# Interface mutations in a minibinder designed against allophycocyanin-B

The binder covered a largely helical surface of allophycocyanin-B, where nonpolar side chains lay among scattered charged groups and beside a short loop.

Target sequence: MRDVLSGVSNMSVISQVLLKADDELRYPTTGELQTISDFFQTGEQRLRIATTLAENEKRIVEQASKQLWQKRPDFISPGGNAYGQKQRALCLRDYGWYMRLITYGILAGDKDPIERTGIIGVREMYNSLGVPMTGMAEAMRCLKDASLALLSTEDAEVAAPYFDYIIQEMS

Starting binder sequence: DEAAKAVRKARELVDEFFGDGLLQSENPKEAAEVSEEFAEIIDELIKEVPDEEFRKLLKGLKGYVKGIAPFFNKLAEKEKKKR

Predicted complex (target, then binder):
């Protein structure tokens, strides 16, 4: 049930097929192998998406932060979480880190890399510092918008669920 | 029995690579090294698998994992230039 509630599987197609075959003490069936082969056929697309996002990371992060500050000027005002040059730089660094995690998820066809490192660790850190998670959800929406704007419609549809997963978990 | 062992090894490699292998990489150069290392480990598993269709799947997996390394090497070059 956990995997259904996330809106995507916690396991890649490859892992799901191999786990089932392992549990049943058999090689995957021809149909199961075809499912994995279909995933490999998207590999060039997944690498293209990852490359586009990585090559444009600076522009994406700058655009996302600009949109975020426009939507939440309180964040960069006195008393805000991103007030001051140092705090804004840390936000930009964090954007870069989330871009890397999202890219890894896209390459794996799996949300697990994002969940284990990005979401659990961030929640624990922010709980210790008292930073509200709703600010992070809006930040990730800005990151999604800036990222998907650089992708074709087809590539954006493949990438969007990985951004949506992190947005959902921070909301 | 023999099938179960091969499938289990493949499942563990996939789970480790796309999970801890990439996630614990501190930078793109390290991620590229992890990608190449796992491609070689998959190649060794291919040699142990008698089933032709499963071996073909493992060759596809090796190719995908190995194809990720150049992507990370390119990122590593780009990060050096940003300094």
């Amino acid at each position: 049930m956990r995997d259904v509630l996330s809106g995507v599987s916690n396991m890649s197609v490859i892992s799901q097929v191999l786990l089932k075959a392992d549990d049943e003490l058999r090689y995957p069936t021809t149909g199961e192998l075809q499912t994995i082969s279909d995933f490999f056929q998207t590999g060039e697309q997944r690498l293209r998406i990852a490359t586009t996002l990585a090559e444009n990371e600076k522009r994406i992060v700058e655009q996302a932060s600009k949109q975020l500050w426009q939507k939440r000027p309180d964040f960069i005002s006195p008393g805000g979480n991103a007030y001051g040059q140092k705090q804004r730089a840390l936000c930009l660094r964090d954007y870069g880190w989330y871009m890397r995690l999202i890219t890894y998820g896209i390459l794996a066809g799996d949300k697990d890399p994002i969940e284990r490192t990005g979401i659990i660790g961030v929640r624990e850190m922010y709980n210790s510092l008292g930073v509200p998670m709703t600010g992070m959800a809006e930040a990730m929406r800005c990151l999604k918008d800036a990222s998907l704007a650089l992708l074709s419609t087809e590539d954006a549809e493949v990438a969007a669920p990985y951004f949506d997963y992190i947005i959902q978990e921070m909301s | 029995d023999e099938a179960a062992k091969a499938v289990r090894k493949a499942r563990e490699l996939v789970d480790e690579f796309f999970g801890d292998g990439l996630l614990q990489s501190e930078n793109p150069k390290e991620a590229a090294e992890v990608s190449e290392e796992f491609a070689e480990i998959i190649d060794e598993l291919i040699k142990e698998v008698p089933d032709e269709e499963f071996r073909k799947l493992l060759k596809g997996l090796k190719g995908y994992v190995k194809g990720i390394a150049p992507f990370f090497n390119k990122l590593a070059e780009k990060e050096k230039k940003k300094r």

The binder's first helix lay across target L18, D22 and Y27 and extended toward P113. Its third helix ran from target Y27 past L33, F40 and L107 to A54. All structures and outcomes described here came from computational prediction of the interface, not from measurement. Each candidate was made from, and compared with, the best design up to that point, termed the reference.

## The third helix and the far end of the first

Engineered into the starting design, L23P, P50S and F71V were predicted to preserve binding, and the reference stayed the same. Binder position 23 lost its contact with target P113, while position 50 only grazed target Y27 with either residue. The smaller V71 kept target A50 and L107 but no longer reached T51, A54 or T103, suggesting that the full phenylalanine ring was dispensable here.

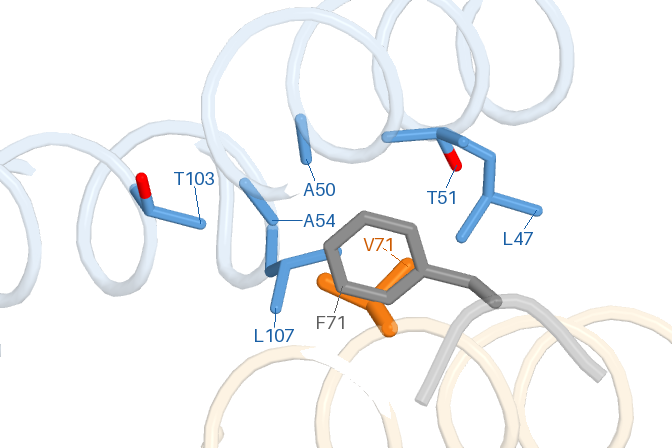
F71V is shown with target A50, T51, A54, T103 and L107, with the old side chain in gray, the new one in orange and target residues in blue. Here and below, any dashes link polar atoms that lie close in one sampled model; only those that persist from model to model count as bonds in the text.

G19L and L57P appeared to improve modelled binding, and both were carried forward. Where glycine had only brushed target R116, binder L19 packed against target M11. P57 retained target I36 but gave up L33. Because proline usually strains a helix, the added nonpolar surface at position 19 was the more intuitive explanation, although neither mutation was tested alone.

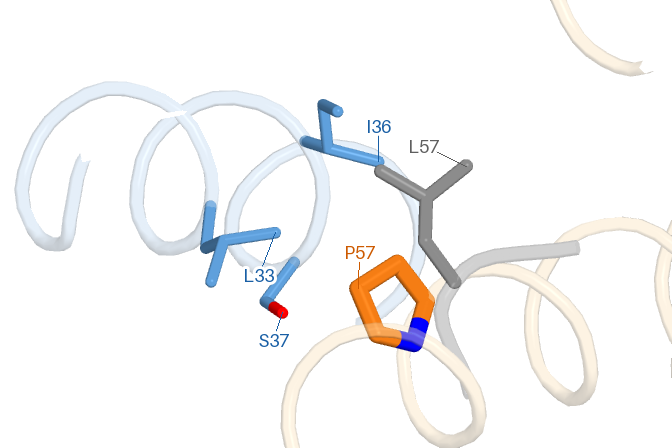
L57P is shown with target L33, I36 and S37.

F18L, F72M and R83Q yielded a binder predicted to grip the target far less firmly than the reference. No reliable pose emerged, so new contacts could not be assigned. In the reference, binder F18 had rested on target M11 and binder F72 on target Y104, whereas R83 had no stable partner. Removing both aromatic rings was a plausible cause.

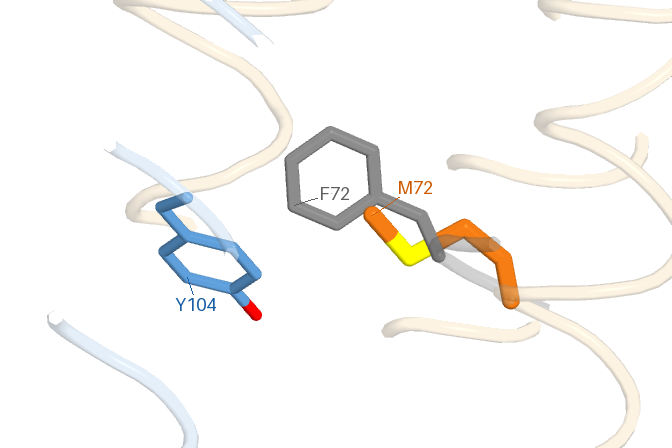
F72M is shown with target Y104.

The L23P, I41E and P70E variant probably bound more strongly, according to the prediction, and became the reference. Binder P23 kept target Y104 and exchanged A108 for P113, while binder F18 regained target A108 and binder L19 reached P113. Positions 41 and 70 made no lasting target contact before or after. Removing a proline from the third helix may have helped indirectly, and L23P could not be credited alone, having also appeared in a neutral candidate.

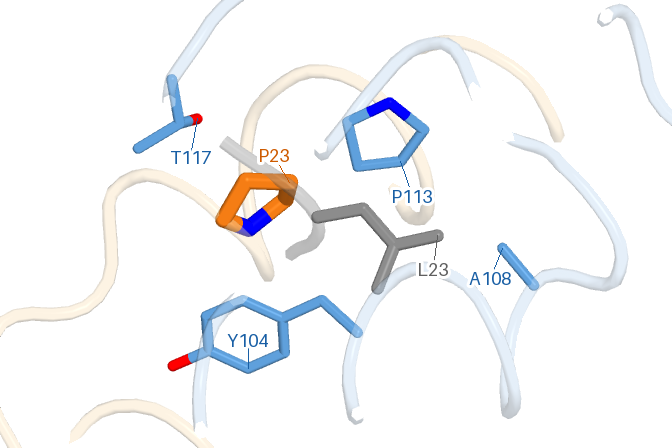
L23P is shown with target Y104, A108, P113 and T117.

## The central hydrophobic surface and its polar edge

What F18D, E53A and K74N produced was much weaker predicted binding. Binder F18 had packed on target L107 and A108, but aspartate left both and lay against target M11. Binder Y64 also lost its packing on L107. Position 53 made only marginal contacts, and position 74 no steady ones, so the likeliest cause was replacement of a large nonpolar ring with a short, charged group.

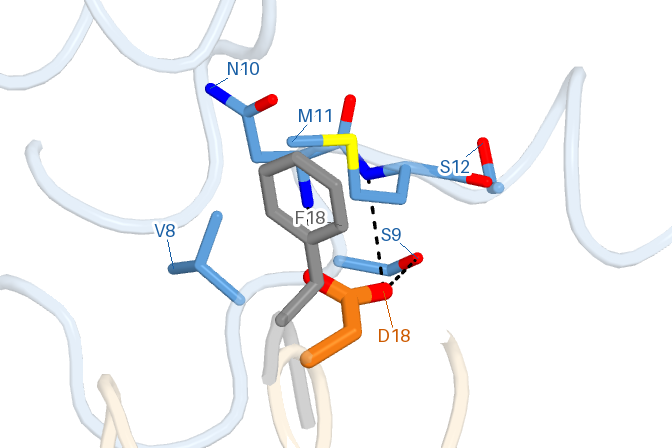
F18D is shown with target V8, S9, N10, M11 and S12, with the old binder laid onto the new pose.

For A3M, R11I and D51P, the computed verdict was a loss. Binder I11 still packed on target L18 and L19 but could not replace the arginine's salt bridge to target D22. Binder M3 kept the contact with target Y27, whereas P51 largely withdrew from it. Nearby, binder V7 lost target A21, D22 and Y27, consistent with loosening at this end of the first helix.

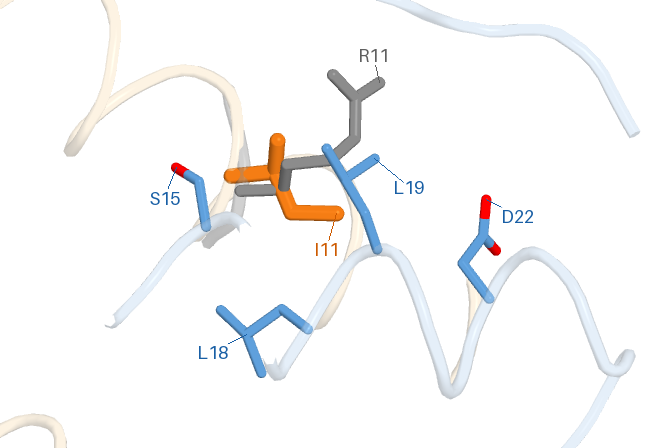
R11I is shown with target S15, L18, L19 and D22.

Introduced into the reference, A3M and F71M left predicted binding about the same and were not retained. Binder M3 added target R26 to its Y27 contact. M71 kept target A50 and T51 but lost A54 and T103, and binder Y64 gained a hydrogen bond to target R46. Position 71 again accepted a nonaromatic hydrophobic residue, and A3M now seemed an unlikely cause of the preceding loss.

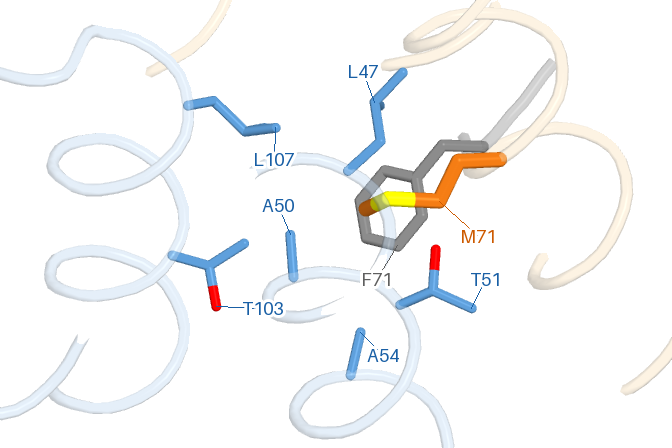
F71M is shown with target L47, A50, T51, A54, T103 and L107.

R8A, F54L and K74M appeared to impair binding in the model. Alanine removed the salt bridge between binder R8 and target D22. Binder F54 had packed among target L18, Y27 and L33, whereas leucine made only a backbone hydrogen bond to Y27. A new contact between binder M74 and target T51 evidently did not compensate.

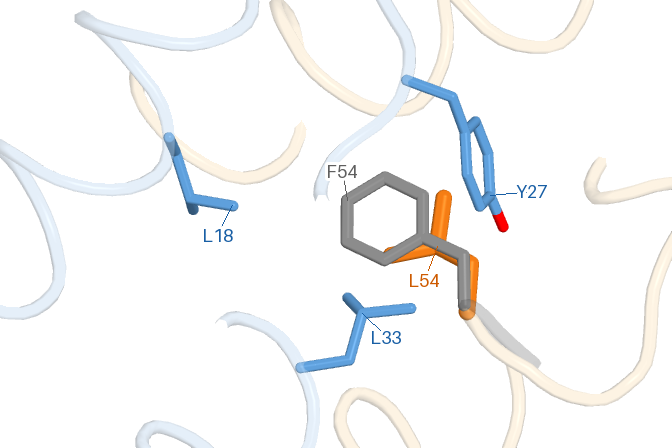
F54L is shown with target L18, Y27 and L33.

R8W, L61K and I68A gave a binder with a much poorer predicted grip. Its pose could not be placed with confidence. The mutations removed the charge that binder R8 had offered target D22, put a charge where binder L61 had packed on target F40, and truncated binder I68, which had covered target L107. Any of these could have contributed.

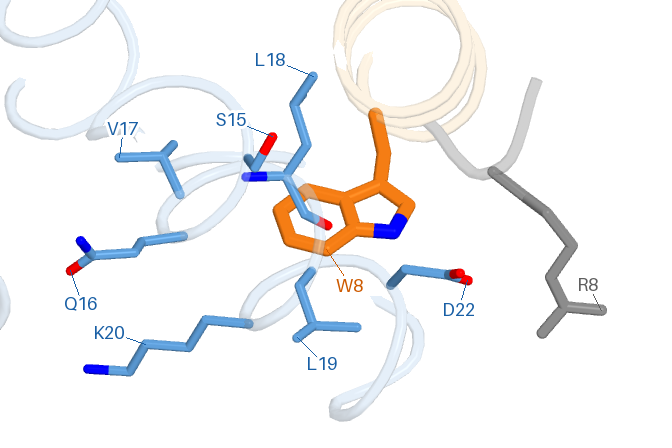
R8W is shown with target S15, L18, L19 and D22, with the variant laid onto the earlier design's pose.

The A4H, N27Y and F54A variant was expected to bind less strongly. Binder H4 gained packing on target L25, and binder position 27 remained at the fringe of target R100. A54 in the binder still touched target Y27 but could not reach L18 or L33, and binder D51 lost Y27. As with leucine, a smaller residue at position 54 seemed to leave this hydrophobic site underfilled.

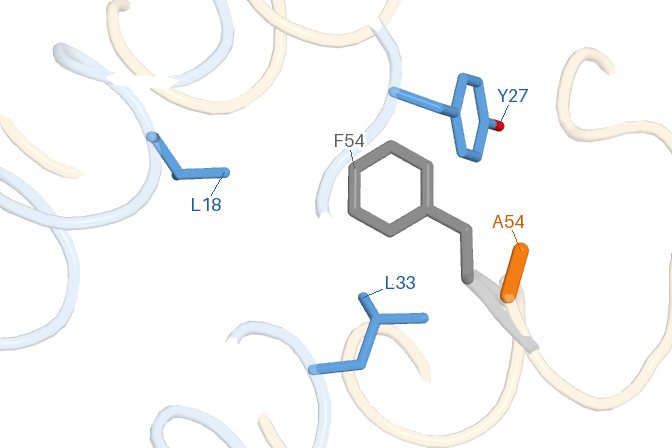
F54A is shown with target L18, Y27 and L33.

Together, F18P, P28D and K78L produced weaker computed binding. Binder D28 formed a salt bridge with target R100, and binder L78 packed on target A54. However, P18 lost target L107 and A108, and the hydrogen bond from binder D15 to target S15 disappeared. Loss of the ring, perhaps compounded by helix distortion, apparently outweighed the peripheral gains.

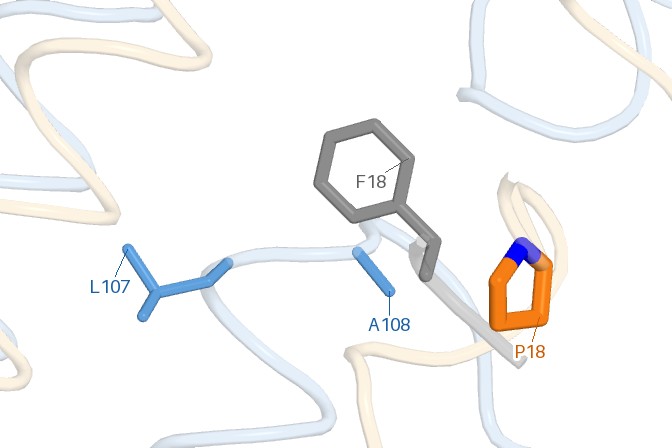
F18P is shown with target L107 and A108.

S25R, I68L and F72R were judged by the prediction to be a large loss. Binder position 25 gave up its faint contacts with target R100 and Y104. Binder L68 only skimmed target L107, on which isoleucine had packed, and R72 lost L107 and scarcely met Y104. A charged side chain probably suited this nonpolar patch poorly, though the altered branching at position 68 may also have mattered.

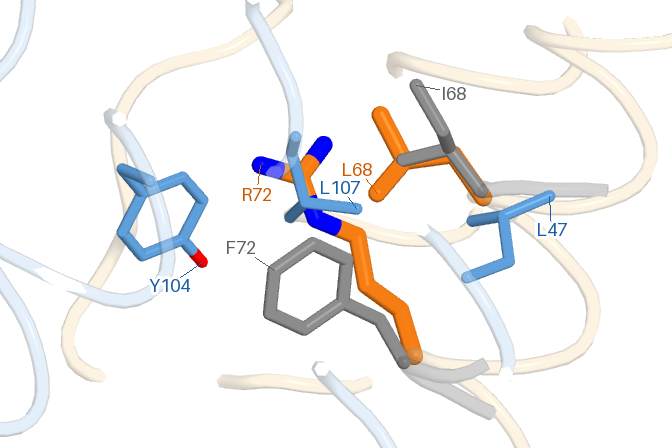
I68L and F72R are shown with target L47, Y104 and L107.

## Around target L18, Y27 and L33

Built into the reference, V14K and F54R sharply loosened predicted binding. The pose shifted, and binder position 14 moved from target I14 to F39. Binder R54 lay against target Y27 and P28, having lost L18 and L33, while binder R8 came close to the like-charged target R26. The rearrangement may have reflected the cost of burying charges at two hydrophobic positions.

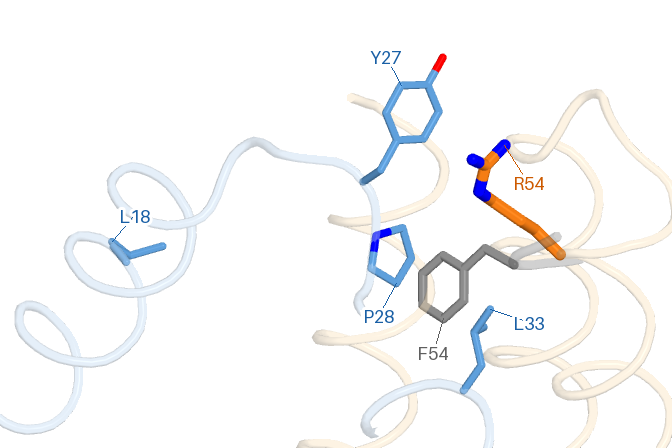
F54R is shown with target L18, Y27, P28 and L33.

D20E and F54K appeared to reduce predicted affinity. Binder position 20 had no steady target contact with either acid, which pointed to position 54. Lysine packed on target Y27 and made a backbone hydrogen bond to it, but abandoned L18 and L33, and binder P57 lost target I36. Length alone apparently could not substitute for a broad nonpolar ring.

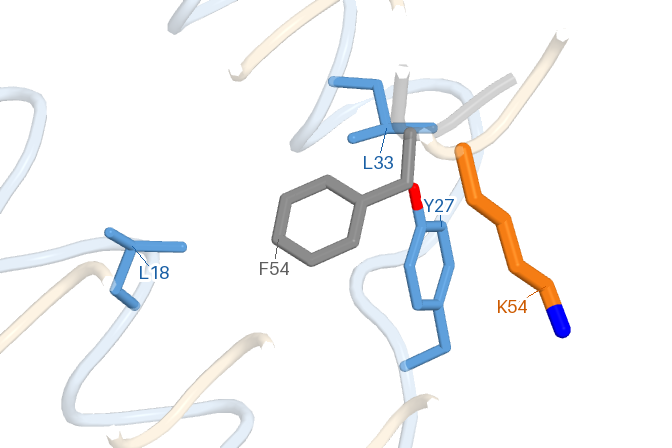
F54K is shown with target L18, Y27 and L33.

V7Y, E26H and L75I yielded a binder modelled as holding the target less firmly. Binder V7 had fitted against target A21, D22 and Y27, but tyrosine turned toward L18 and L33. Binder A3 and D51 both lost target Y27, suggesting that the larger ring displaced its neighbors. Binder H26 also lost the backbone hydrogen bond to target R100, while I75 preserved packing on target A54.

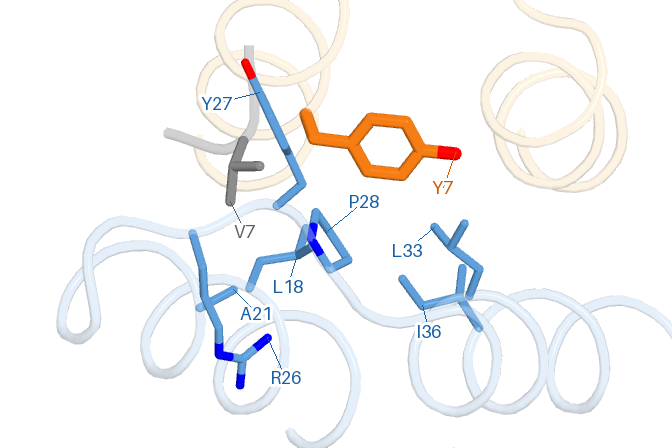
V7Y is shown with target L18, A21, Y27 and L33.

The D1N, A39V and P57M variant was predicted to bind more strongly and became the reference. Binder N1 added a hydrogen bond to the backbone of target L25, and position 39 stayed out of steady contact. Binder M57 kept target L33 and I36 and extended to F40, while binder E53 hydrogen-bonded to target T30. A flexible, helix-compatible side chain plausibly filled this site better, but its contribution was not isolated.

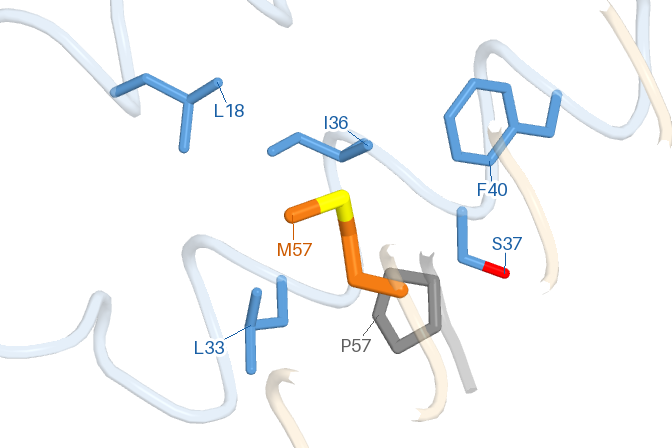
P57M is shown with target L33, I36 and F40.

What P23Y, M57Y and F71I produced was far weaker predicted binding. Binder Y23 left target Y104 and P113 for L101, T117 and a backbone hydrogen bond with R100. Binder Y57 added target L18 to the methionine's partners, whereas I71 kept only target L47. The salt bridge from binder R11 to target D22 and the hydrogen bond from binder S25 to target Y104 were lost. Since position 71 had tolerated smaller residues, the bulky tyrosines may have disturbed the fit.

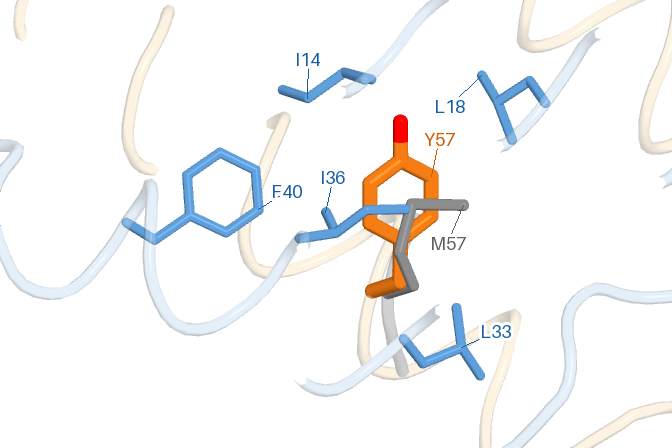
M57Y is shown with target I14, L18, L33, I36 and F40.

## The complete interface

The best design carried D1N, G19L, L23P, A39V, I41E, L57M and P70E. Its predicted binding was far better than that of the starting design, and its interface was modelled with confidence.

Final binder sequence: NEAAKAVRKARELVDEFFLDGLPQSENPKEAAEVSEEFVEEIDELIKEVPDEEFRKMLKGLKGYVKGIAEFFNKLAEKEKKKR

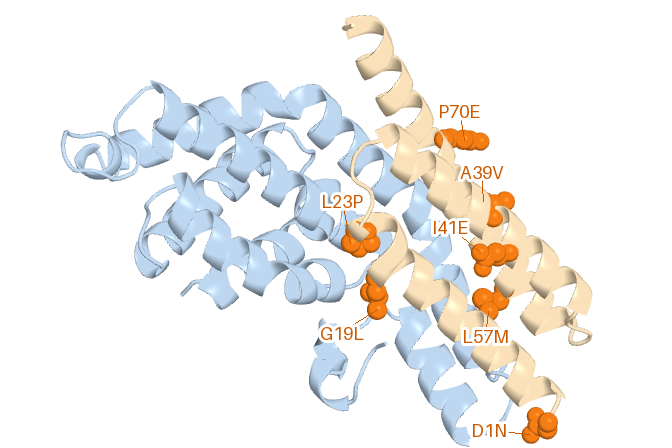
The whole final complex is shown with the target in pale blue, the binder in pale orange and side chains that differ from the start as orange spheres.

Because mutations came in groups, preferences at single positions remained inferences. The predictions favored phenylalanine at binder position 54, against target L18 and Y27, and at positions 18 and 72, around target Y104, L107 and A108. Every candidate that replaced one of these rings fared worse. Compact nonpolar residues suited binder positions 7 and 14, and the favored design placed M57, L61 and I68 along target L33, I36, F40 and L107, with L19 and P23 against target P113. Binder Y64 contacted target F40 and L107 but was never varied, and position 71 tolerated valine or methionine.

At the polar edge, the predictions favored keeping binder R8 and R11 beside target D22, along with hydrogen bonds to target S15, L25, T30 and Y104. They disfavored charges at binder positions 14, 18, 54, 61 and 72, tyrosines at positions 7, 23 and 57, and giving up central packing in exchange for contacts at the rim.